The target was the regulatory protein RecX from Planctomycetota, or possibly one domain of it. Its site was a mostly helical surface where exposed hydrophobic side chains lay beside a charged patch.

Target sequence: MSQNRSAHQDRIIKNYYKNRDAIGVQKAMESVTELYFAEGKKRETLWKRLCSHLEKAGFSEAQIKHLREQDDPALVAEALNKFA

Starting nanobody sequence: EVQLVESGGGLVQAGGSLRLFCAASGFTLSNYLVAWLRQAPGKRREWVAYITASGSIEYADSVRDRFTISRDNAKNTVSLQMNSLKPEDTAIYFCAAAGLEWSEERGTLEFIVHWGQGTQVTVSS

Co-folded model of the target and the binder:
Amino acid sequence: MSQNRSAHQDRIIKNYYKNRDAIGVQKAMESVTELYFAEGKKRETLWKRLCSHLEKAGFSEAQIKHLREQDDPALVAEALNKFA
Amino acid sequence: EVQLVESGGGLVQAGGSLRLFCAASGFTLSNYLVAWLRQAPGKRREWVAYITASGSIEYADSVRDRFTISRDNAKNTVSLQMNSLKPEDTAIYFCAAAGLEWSEERGTLEFIVHWGQGTQVTVSS
Repeated sequence: MSQNRSAHQDRIIKNYYKNRDAIGVQKAMESVTELYFAEGKKRETLWKRLCSHLEKAGFSEAQIKHLREQDDPALVAEALNKFA
Repeated sequence: EVQLVESGGGLVQAGGSLRLFCAASGFTLSNYLVAWLRQAPGKRREWVAYITASGSIEYADSVRDRFTISRDNAKNTVSLQMNSLKPEDTAIYFCAAAGLEWSEERGTLEFIVHWGQGTQVTVSS
């Protein structure tokens, strides 16, 4: 009971700090919409920008690498939804 | 009913100009990235230009300095001014709107793309 309450409280505090970085999440989501339509060099540039936003939003290197390898903006949007 | 409808296509001589419009009904374009894409016969669809909800604009290199995208939120439309048209610009032009919407049914944000039906642009030499 107290251990479950402590884990719950840690999750609330973690979400509070993530919500304070909401501008980063908004910029990542905008990059996802741009990426949907972009091709070639522009798509590469957008991926670099998106990966930077994902890092600032708190995604791990492994998560970012996985998303980059799949190269599917819809999967990034899904990941951001679950994260935020 | 949710719709995007393109208009303003037609036949124009090389060097001429044409203005395309993308009008939304059933949803508000101001919260969406709106893109113009085109598909020439025998080729895959390629992006042309987009304008983000925040107002950032990007163009494909082939149309930069000739095409201008603009958003009119009061009319719920996006337009594409196409100047100095070339035969290579001949294609069906599509608008699309991409954005995130909260789904009450699923309790989550969803990535939604709405597509128009396309409008033909033909540039004769």

All structures and effects on binding described here were computed, not measured. Residues are numbered sequentially along each chain, without an antibody numbering scheme.

In the starting model, the nanobody surrounded target Phe37 with Leu33 and Ala35 of CDR1, Ala96 and Ala98 of CDR3, and framework residues Leu37, Trp47 and Trp115. CDR2 faced target Glu30, Glu34 and Lys42, while CDR3 reached across to target Tyr36 and Asn81. Each variant was built on and compared with the best design so far, called the baseline.

The first variant combined Thr52Phe in CDR2 with Val113Phe in CDR3 and was predicted to be very harmful. Thr52 had hydrogen-bonded to target Glu30, and Val113 had rested against target Tyr36. The variant could not be placed reliably, so its contacts were unknown. Phenylalanine lacks threonine's hydroxyl and is larger than either original residue, making both a lost bond and crowding plausible.

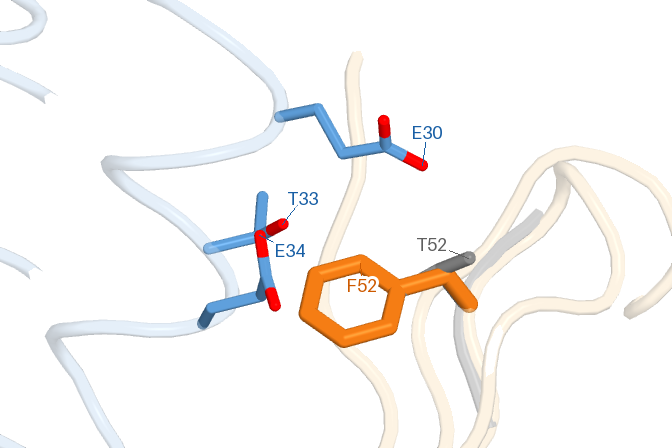
Thr52Phe is overlaid on the baseline pose near target Glu30, Thr33 and Glu34, with the old side chain gray, the new one orange and target residues blue. These views use one predicted model apiece and draw its polar contacts as dashes; the text goes by what most predictions agree on, which may be fewer bonds.

Ser54Arg in CDR2 with Phe111Tyr in CDR3 came out behind in the prediction. Ser54 had formed a hydrogen bond with target Glu30, while Phe111 had lain against target Val32, Thr33, Tyr36 and Ala77. No dependable pose emerged. Arginine may have been too long to replace serine's bond, or the tyrosine hydroxyl may have suited the largely nonpolar patch poorly.

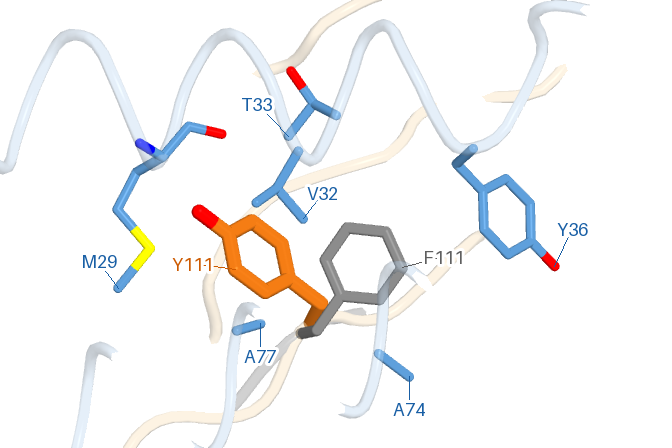
Phe111Tyr is laid onto the baseline pose among target Val32, Thr33, Tyr36 and Ala77.

Pairing Tyr50Leu in CDR2 with Leu109Ser in CDR3 was computed to be unfavorable. Tyr50 had hydrogen-bonded to target Glu34, which a leucine side chain cannot do. Leu109 had bonded to target Asn81 through its backbone, a contact serine could in principle keep. The lost tyrosine was thus the more obvious suspect, though an uncertain pose left the cause open.

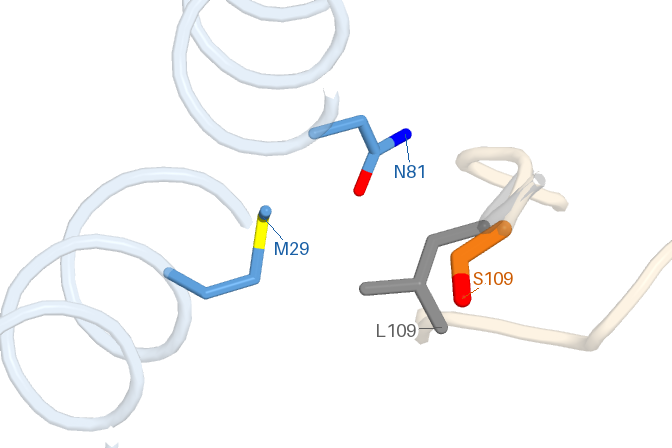
Leu109Ser is shown with target Met29 and Asn81.

Ser56Arg and Glu58Asp, both in CDR2, were predicted to strengthen binding greatly. Ser56 had lacked a steady partner, whereas Arg56 formed salt bridges with target Glu30 and Glu34, despite lying near the positive target Arg49. Asp58 kept the salt bridge to target Lys42. Binder Tyr50 gained a hydrogen bond to that lysine, and the Ser54 backbone gained one to target Glu30. A positive charge beside the glutamates was the likeliest benefit, although this variant did not separate the edits. Both entered the baseline.

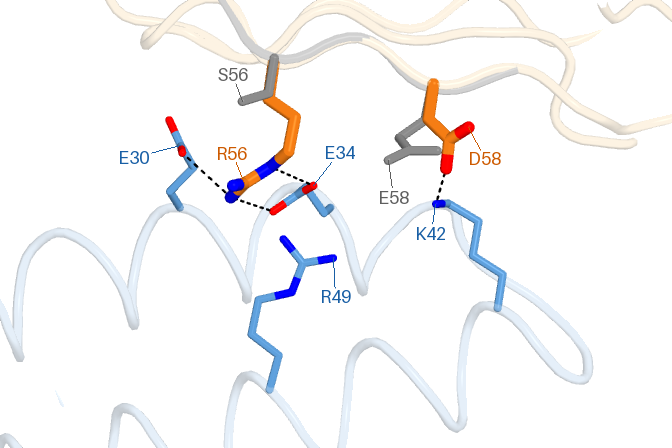
Ser56Arg and Glu58Asp appear with target Glu30, Glu34, Lys42 and Arg49, the old binder laid onto the new pose.

The CDR3 pair Gly99Lys and Phe111Leu was inferior by the score. Lys99, like the glycine, only grazed target Thr33, and Leu111 retained just target Tyr36 among the ring's former partners. The pose shifted, separating binder Tyr50 from target Lys42 and bringing binder Arg64 near that like charge. Either edit could have driven the rearrangement.

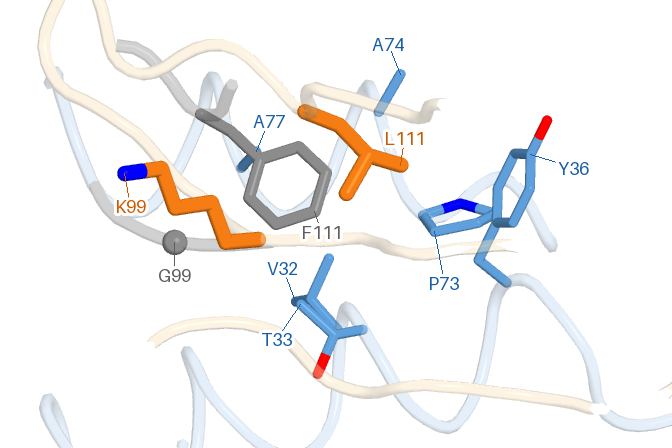
Phe111Leu and Gly99Lys are shown with target Val32, Thr33, Tyr36 and Ala77.

A variant carrying Arg56Gln and Val113Ile came out far behind in the prediction. Neutral glutamine could not reproduce the salt bridges to target Glu30 and Glu34, and isoleucine added bulk where valine had met target Tyr36. Either might have mattered, but the modelled complex was too uncertain to tell.

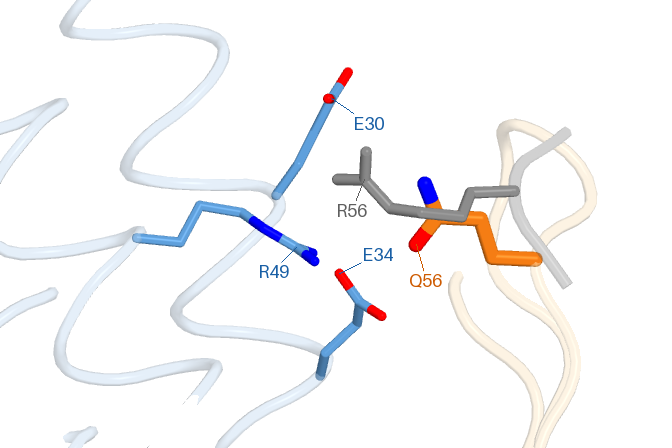
Arg56Gln is shown near target Glu30, Glu34 and Arg49.

Gly26Thr in CDR1 was predicted to be harmless, with no gain, and was not kept. Glycine's backbone hydrogen bonds to target Arg5 and Ser6 gave way to threonine packing against target Ser2. This suggested that the exact contacts with the target's N-terminus, outside the main site, mattered little.

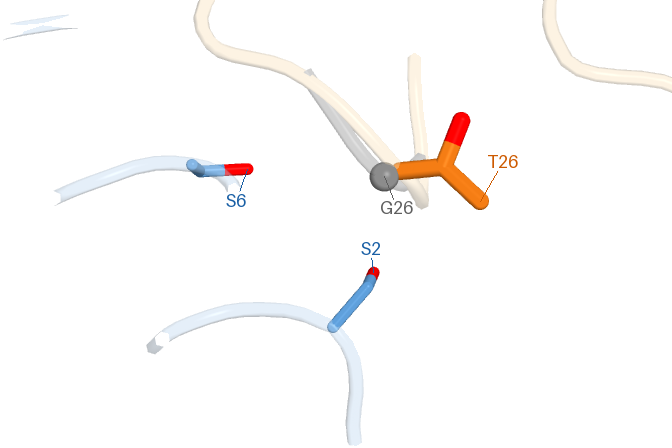
Gly26Thr appears beside target Ser2 and Ser6.

Also in CDR1, Thr28Ile with Leu33Phe was predicted to weaken binding. Ile28 touched target Ser6 and Asp10 but gave up threonine's hydrogen bond to the aspartate. Phe33 met target Thr33, Glu34 and Phe37 as leucine had, yet binder Ala98 lost contact with Phe37. The larger ring may have disturbed its neighbor's packing, though the missing bond could also have contributed.

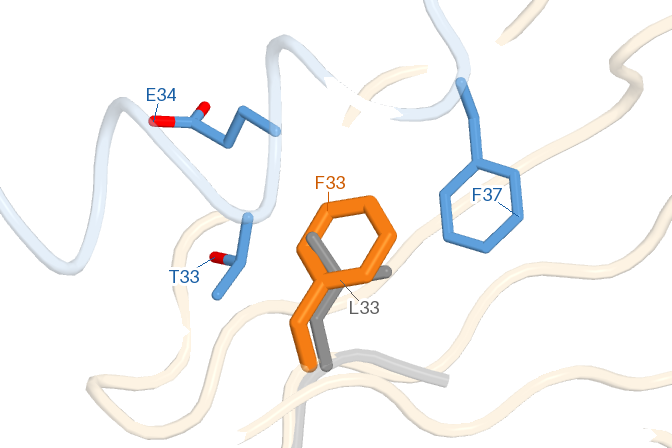
Binder edit Leu33Phe is shown against target Thr33, Glu34 and Phe37.

Phe111Leu on its own was computed to be favorable and joined the baseline. In a shifted pose, leucine kept target Val32 and Tyr36 and exchanged target Thr33 and Ala77 for Pro73 and Ala74. Binder Leu100 now reached target Ala77, and binder Trp102 met target Asn81. The smaller side chain apparently let CDR3 settle differently. This also implicated Gly99Lys in the earlier pair's result, showing how one edit can mask another.

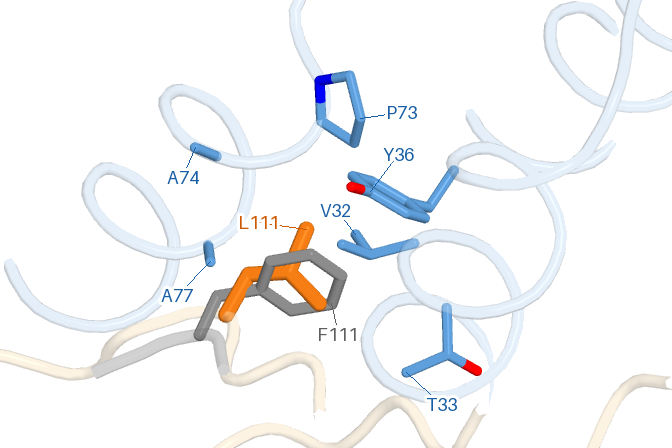
Phe111Leu is shown with target Val32, Tyr36, Pro73 and Ala74, the old binder superimposed on the new pose.

Ser54Ile together with Leu111Trp was computed to be strongly unfavorable. Ser54 had bonded to target Glu30 through both side chain and backbone, and Leu111 had fitted among target Val32, Tyr36, Pro73 and Ala74. Without a trustworthy pose, the lost hydroxyl and tryptophan's bulk remained only candidate explanations.

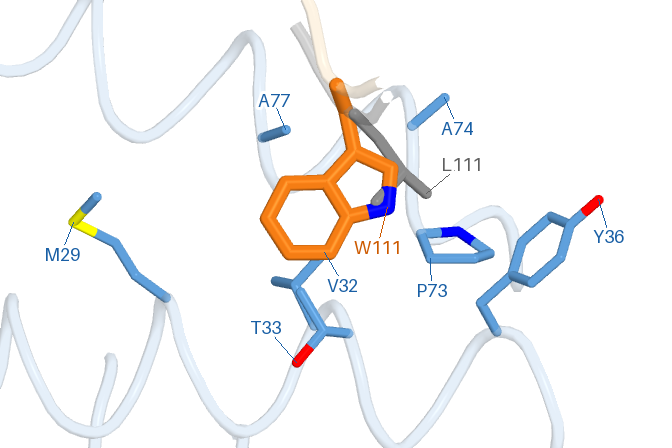
Leu111Trp is overlaid on the baseline pose near target Val32, Tyr36, Pro73 and Ala74.

Thr108Arg in CDR3 came out level in the prediction. Threonine had only brushed target Glu78 and Asn81. Arginine made a salt bridge to Glu78, while binder Trp102 lost its contact with Asn81. That loss, or the cost of stripping water from the charges, may have cancelled the gain.

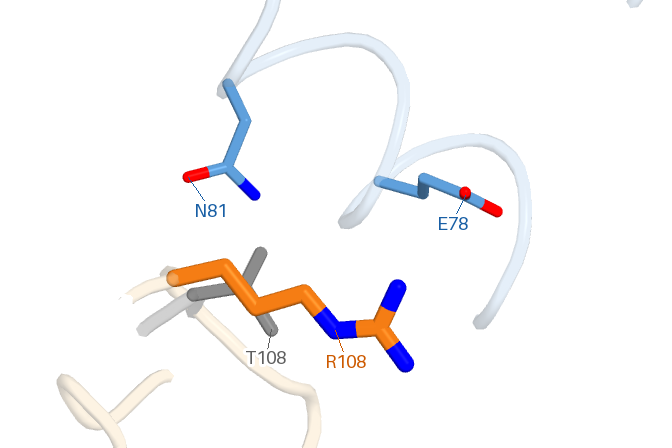
Thr108Arg is shown with target Glu78 and Asn81.

Combining Gly107Lys with Thr108Arg made no clear difference to the score, so the baseline stood. Gly107 had lightly touched target Asn81, and lysine found no lasting partner. The bridge to target Glu78 again came with loss of the binder's Trp102 contact, and new packing between binder Leu109 and target Ile12 brought no evident net benefit.

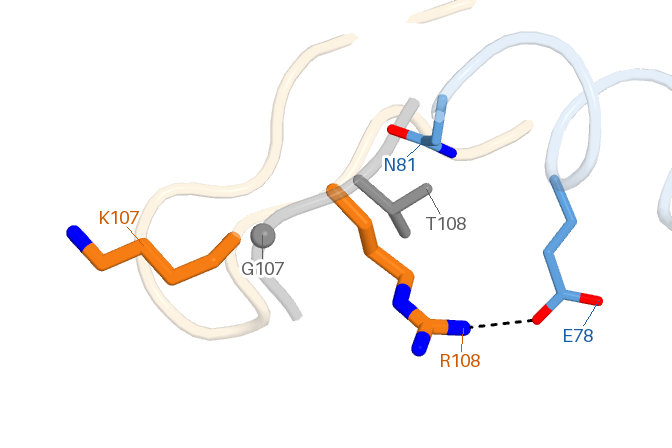
Thr108Arg and Gly107Lys appear with target Glu78 and Asn81.

Leu100Val and Glu101Gln in CDR3 were predicted to be helpful, and both were carried forward. Val100 kept leucine's contacts with target Met29 and Ala77 and added target Val32. Binder Leu109 gained target Ala84, although binder Trp102 left target Asn81. Neither residue at position 101 engaged the target steadily. The compact valine may have fitted better, or removing a negative charge may have suited an acidic site; the two effects were not separated.

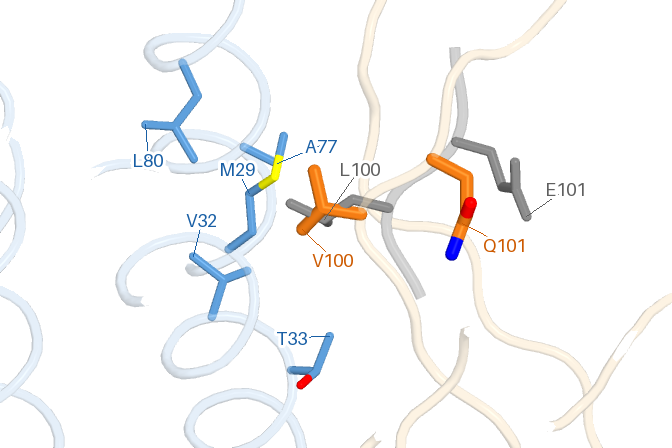
Leu100Val and Glu101Gln are shown with target Met29, Val32, Ala77 and Leu80.

The single edit Gly99Leu was predicted to be harmful. Both residues scarcely reached target Thr33, so the contacts did not explain the result. Since lysine had also appeared costly here, CDR3 may have needed glycine's small size or backbone freedom.

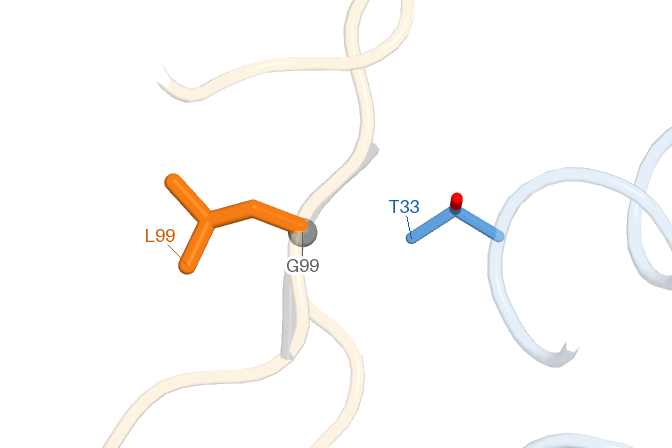
Gly99Leu is shown beside target Thr33.

Asp58Glu, which restored the starting residue, was computed to be neutral, and aspartate stayed. Glutamate preserved the salt bridge to target Lys42 while approaching the negative target Glu34. That either acid served supported Ser56Arg as the main source of the earlier CDR2 gain.

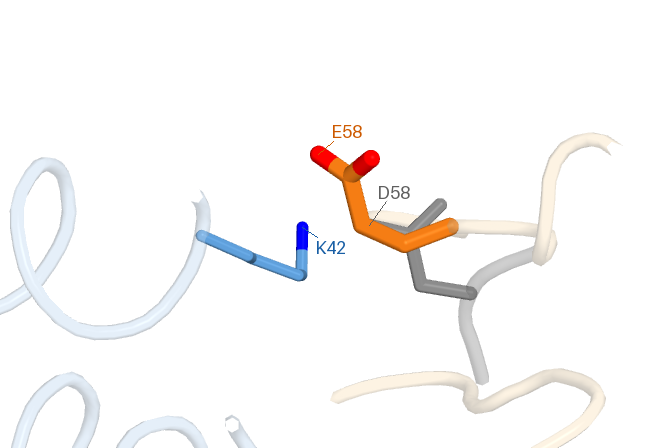
Asp58Glu appears with target Lys42.

In CDR3, Ala98Leu with Val113Thr was far inferior by the score. Leu98 added target Tyr36 to alanine's partners, target Thr33 and Phe37, but the more polar Thr113 lost valine's hold on Tyr36. As the pose moved, binder Trp47 switched from target Lys42 to Phe37, binder Ala96 left Phe37, and binder Tyr50 stopped packing against Lys42. Leucine may have overfilled a snug space, threonine may have loosened the packing, or both.

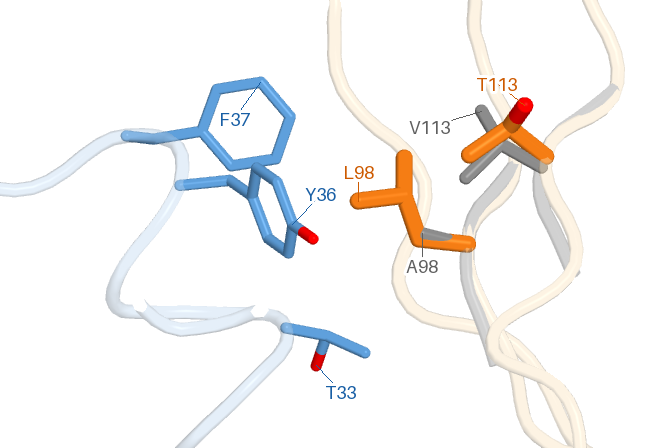
Ala98Leu and Val113Thr are shown with target Thr33, Tyr36 and Phe37, the old binder laid onto the new pose.

Thr108Ser left predicted binding about unchanged and was not adopted. Threonine had by now settled against target Asn81, which serine only skimmed, and binder Trp102 picked up target His8. Together with the arginine variants, this suggested a tolerant position.

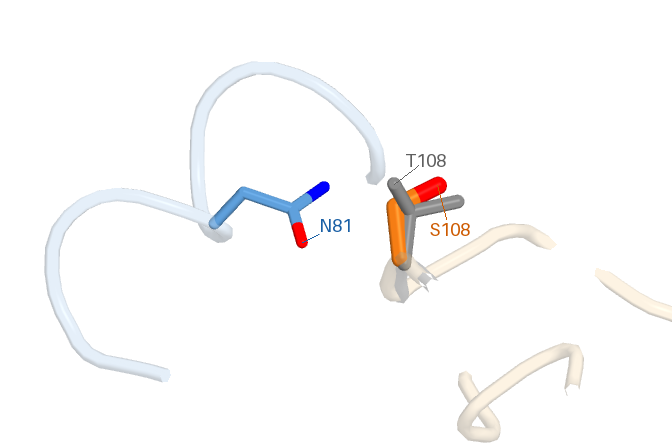
Thr108Ser appears beside target Asn81, with the old binder overlaid on the new pose.

Leu33Ser in CDR1 with Leu109Val in CDR3 came out behind in the prediction. Ser33 hydrogen-bonded to target Thr33 but surrendered leucine's packing against target Thr33, Glu34 and Phe37. Val109 kept the backbone bond to target Asn81 and contact with target Ala84, but no longer packed against target Leu80 or Asn81. Binder Tyr50 also lost its hydrogen bond to target Lys42. The new polar contact probably could not repay these losses.

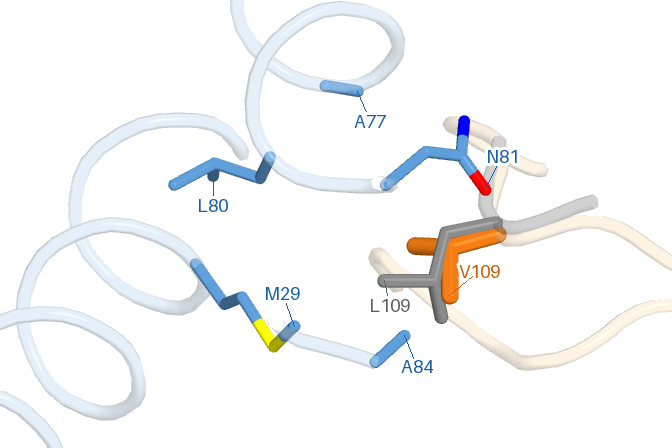
Leu109Val is shown among target Ala77, Leu80, Asn81 and Ala84.

The best design overall carried Ser56Arg, Glu58Asp, Leu100Val, Glu101Gln and Phe111Leu. It came out far ahead of the start in the prediction, with a confidently modelled interface.

Final nanobody sequence: EVQLVESGGGLVQAGGSLRLFCAASGFTLSNYLVAWLRQAPGKRREWVAYITASGRIDYADSVRDRFTISRDNAKNTVSLQMNSLKPEDTAIYFCAAAGVQWSEERGTLELIVHWGQGTQVTVSS

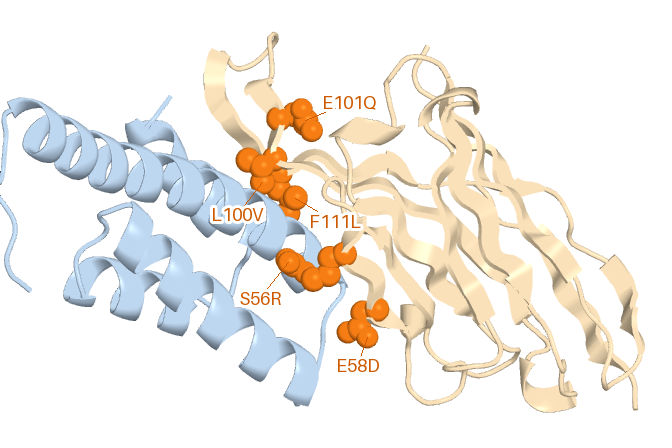
The whole final complex is shown with the target pale blue, the binder pale orange and side chains that differ from the start as orange spheres.

Against this target, the predictions favored a polar CDR2 beside a closely fitted hydrophobic core. In CDR2, that meant arginine at 56 facing target Glu30 and Glu34, hydroxyl-bearing residues at 50, 52 and 54 bonding to the same acids, and either acidic residue at 58 for target Lys42. Target Phe37 was enclosed by binder Leu33, Leu37 and Trp115 with small alanines at 35, 96 and 98. Across the surface from target Met29 and Tyr36 to Ala84, the preferred binder residues were medium-sized and aliphatic: Val100, Leu109, Leu111 and Val113.

The predictions disfavored replacing binder Gly99. They also disfavored variants that enlarged core side chains, made them polar, or removed CDR2's hydroxyls or positive charge, although that evidence came from paired edits. Binder positions 26, 107 and 108 tolerated the changes tried, but even an added salt bridge at 108 brought no predicted gain.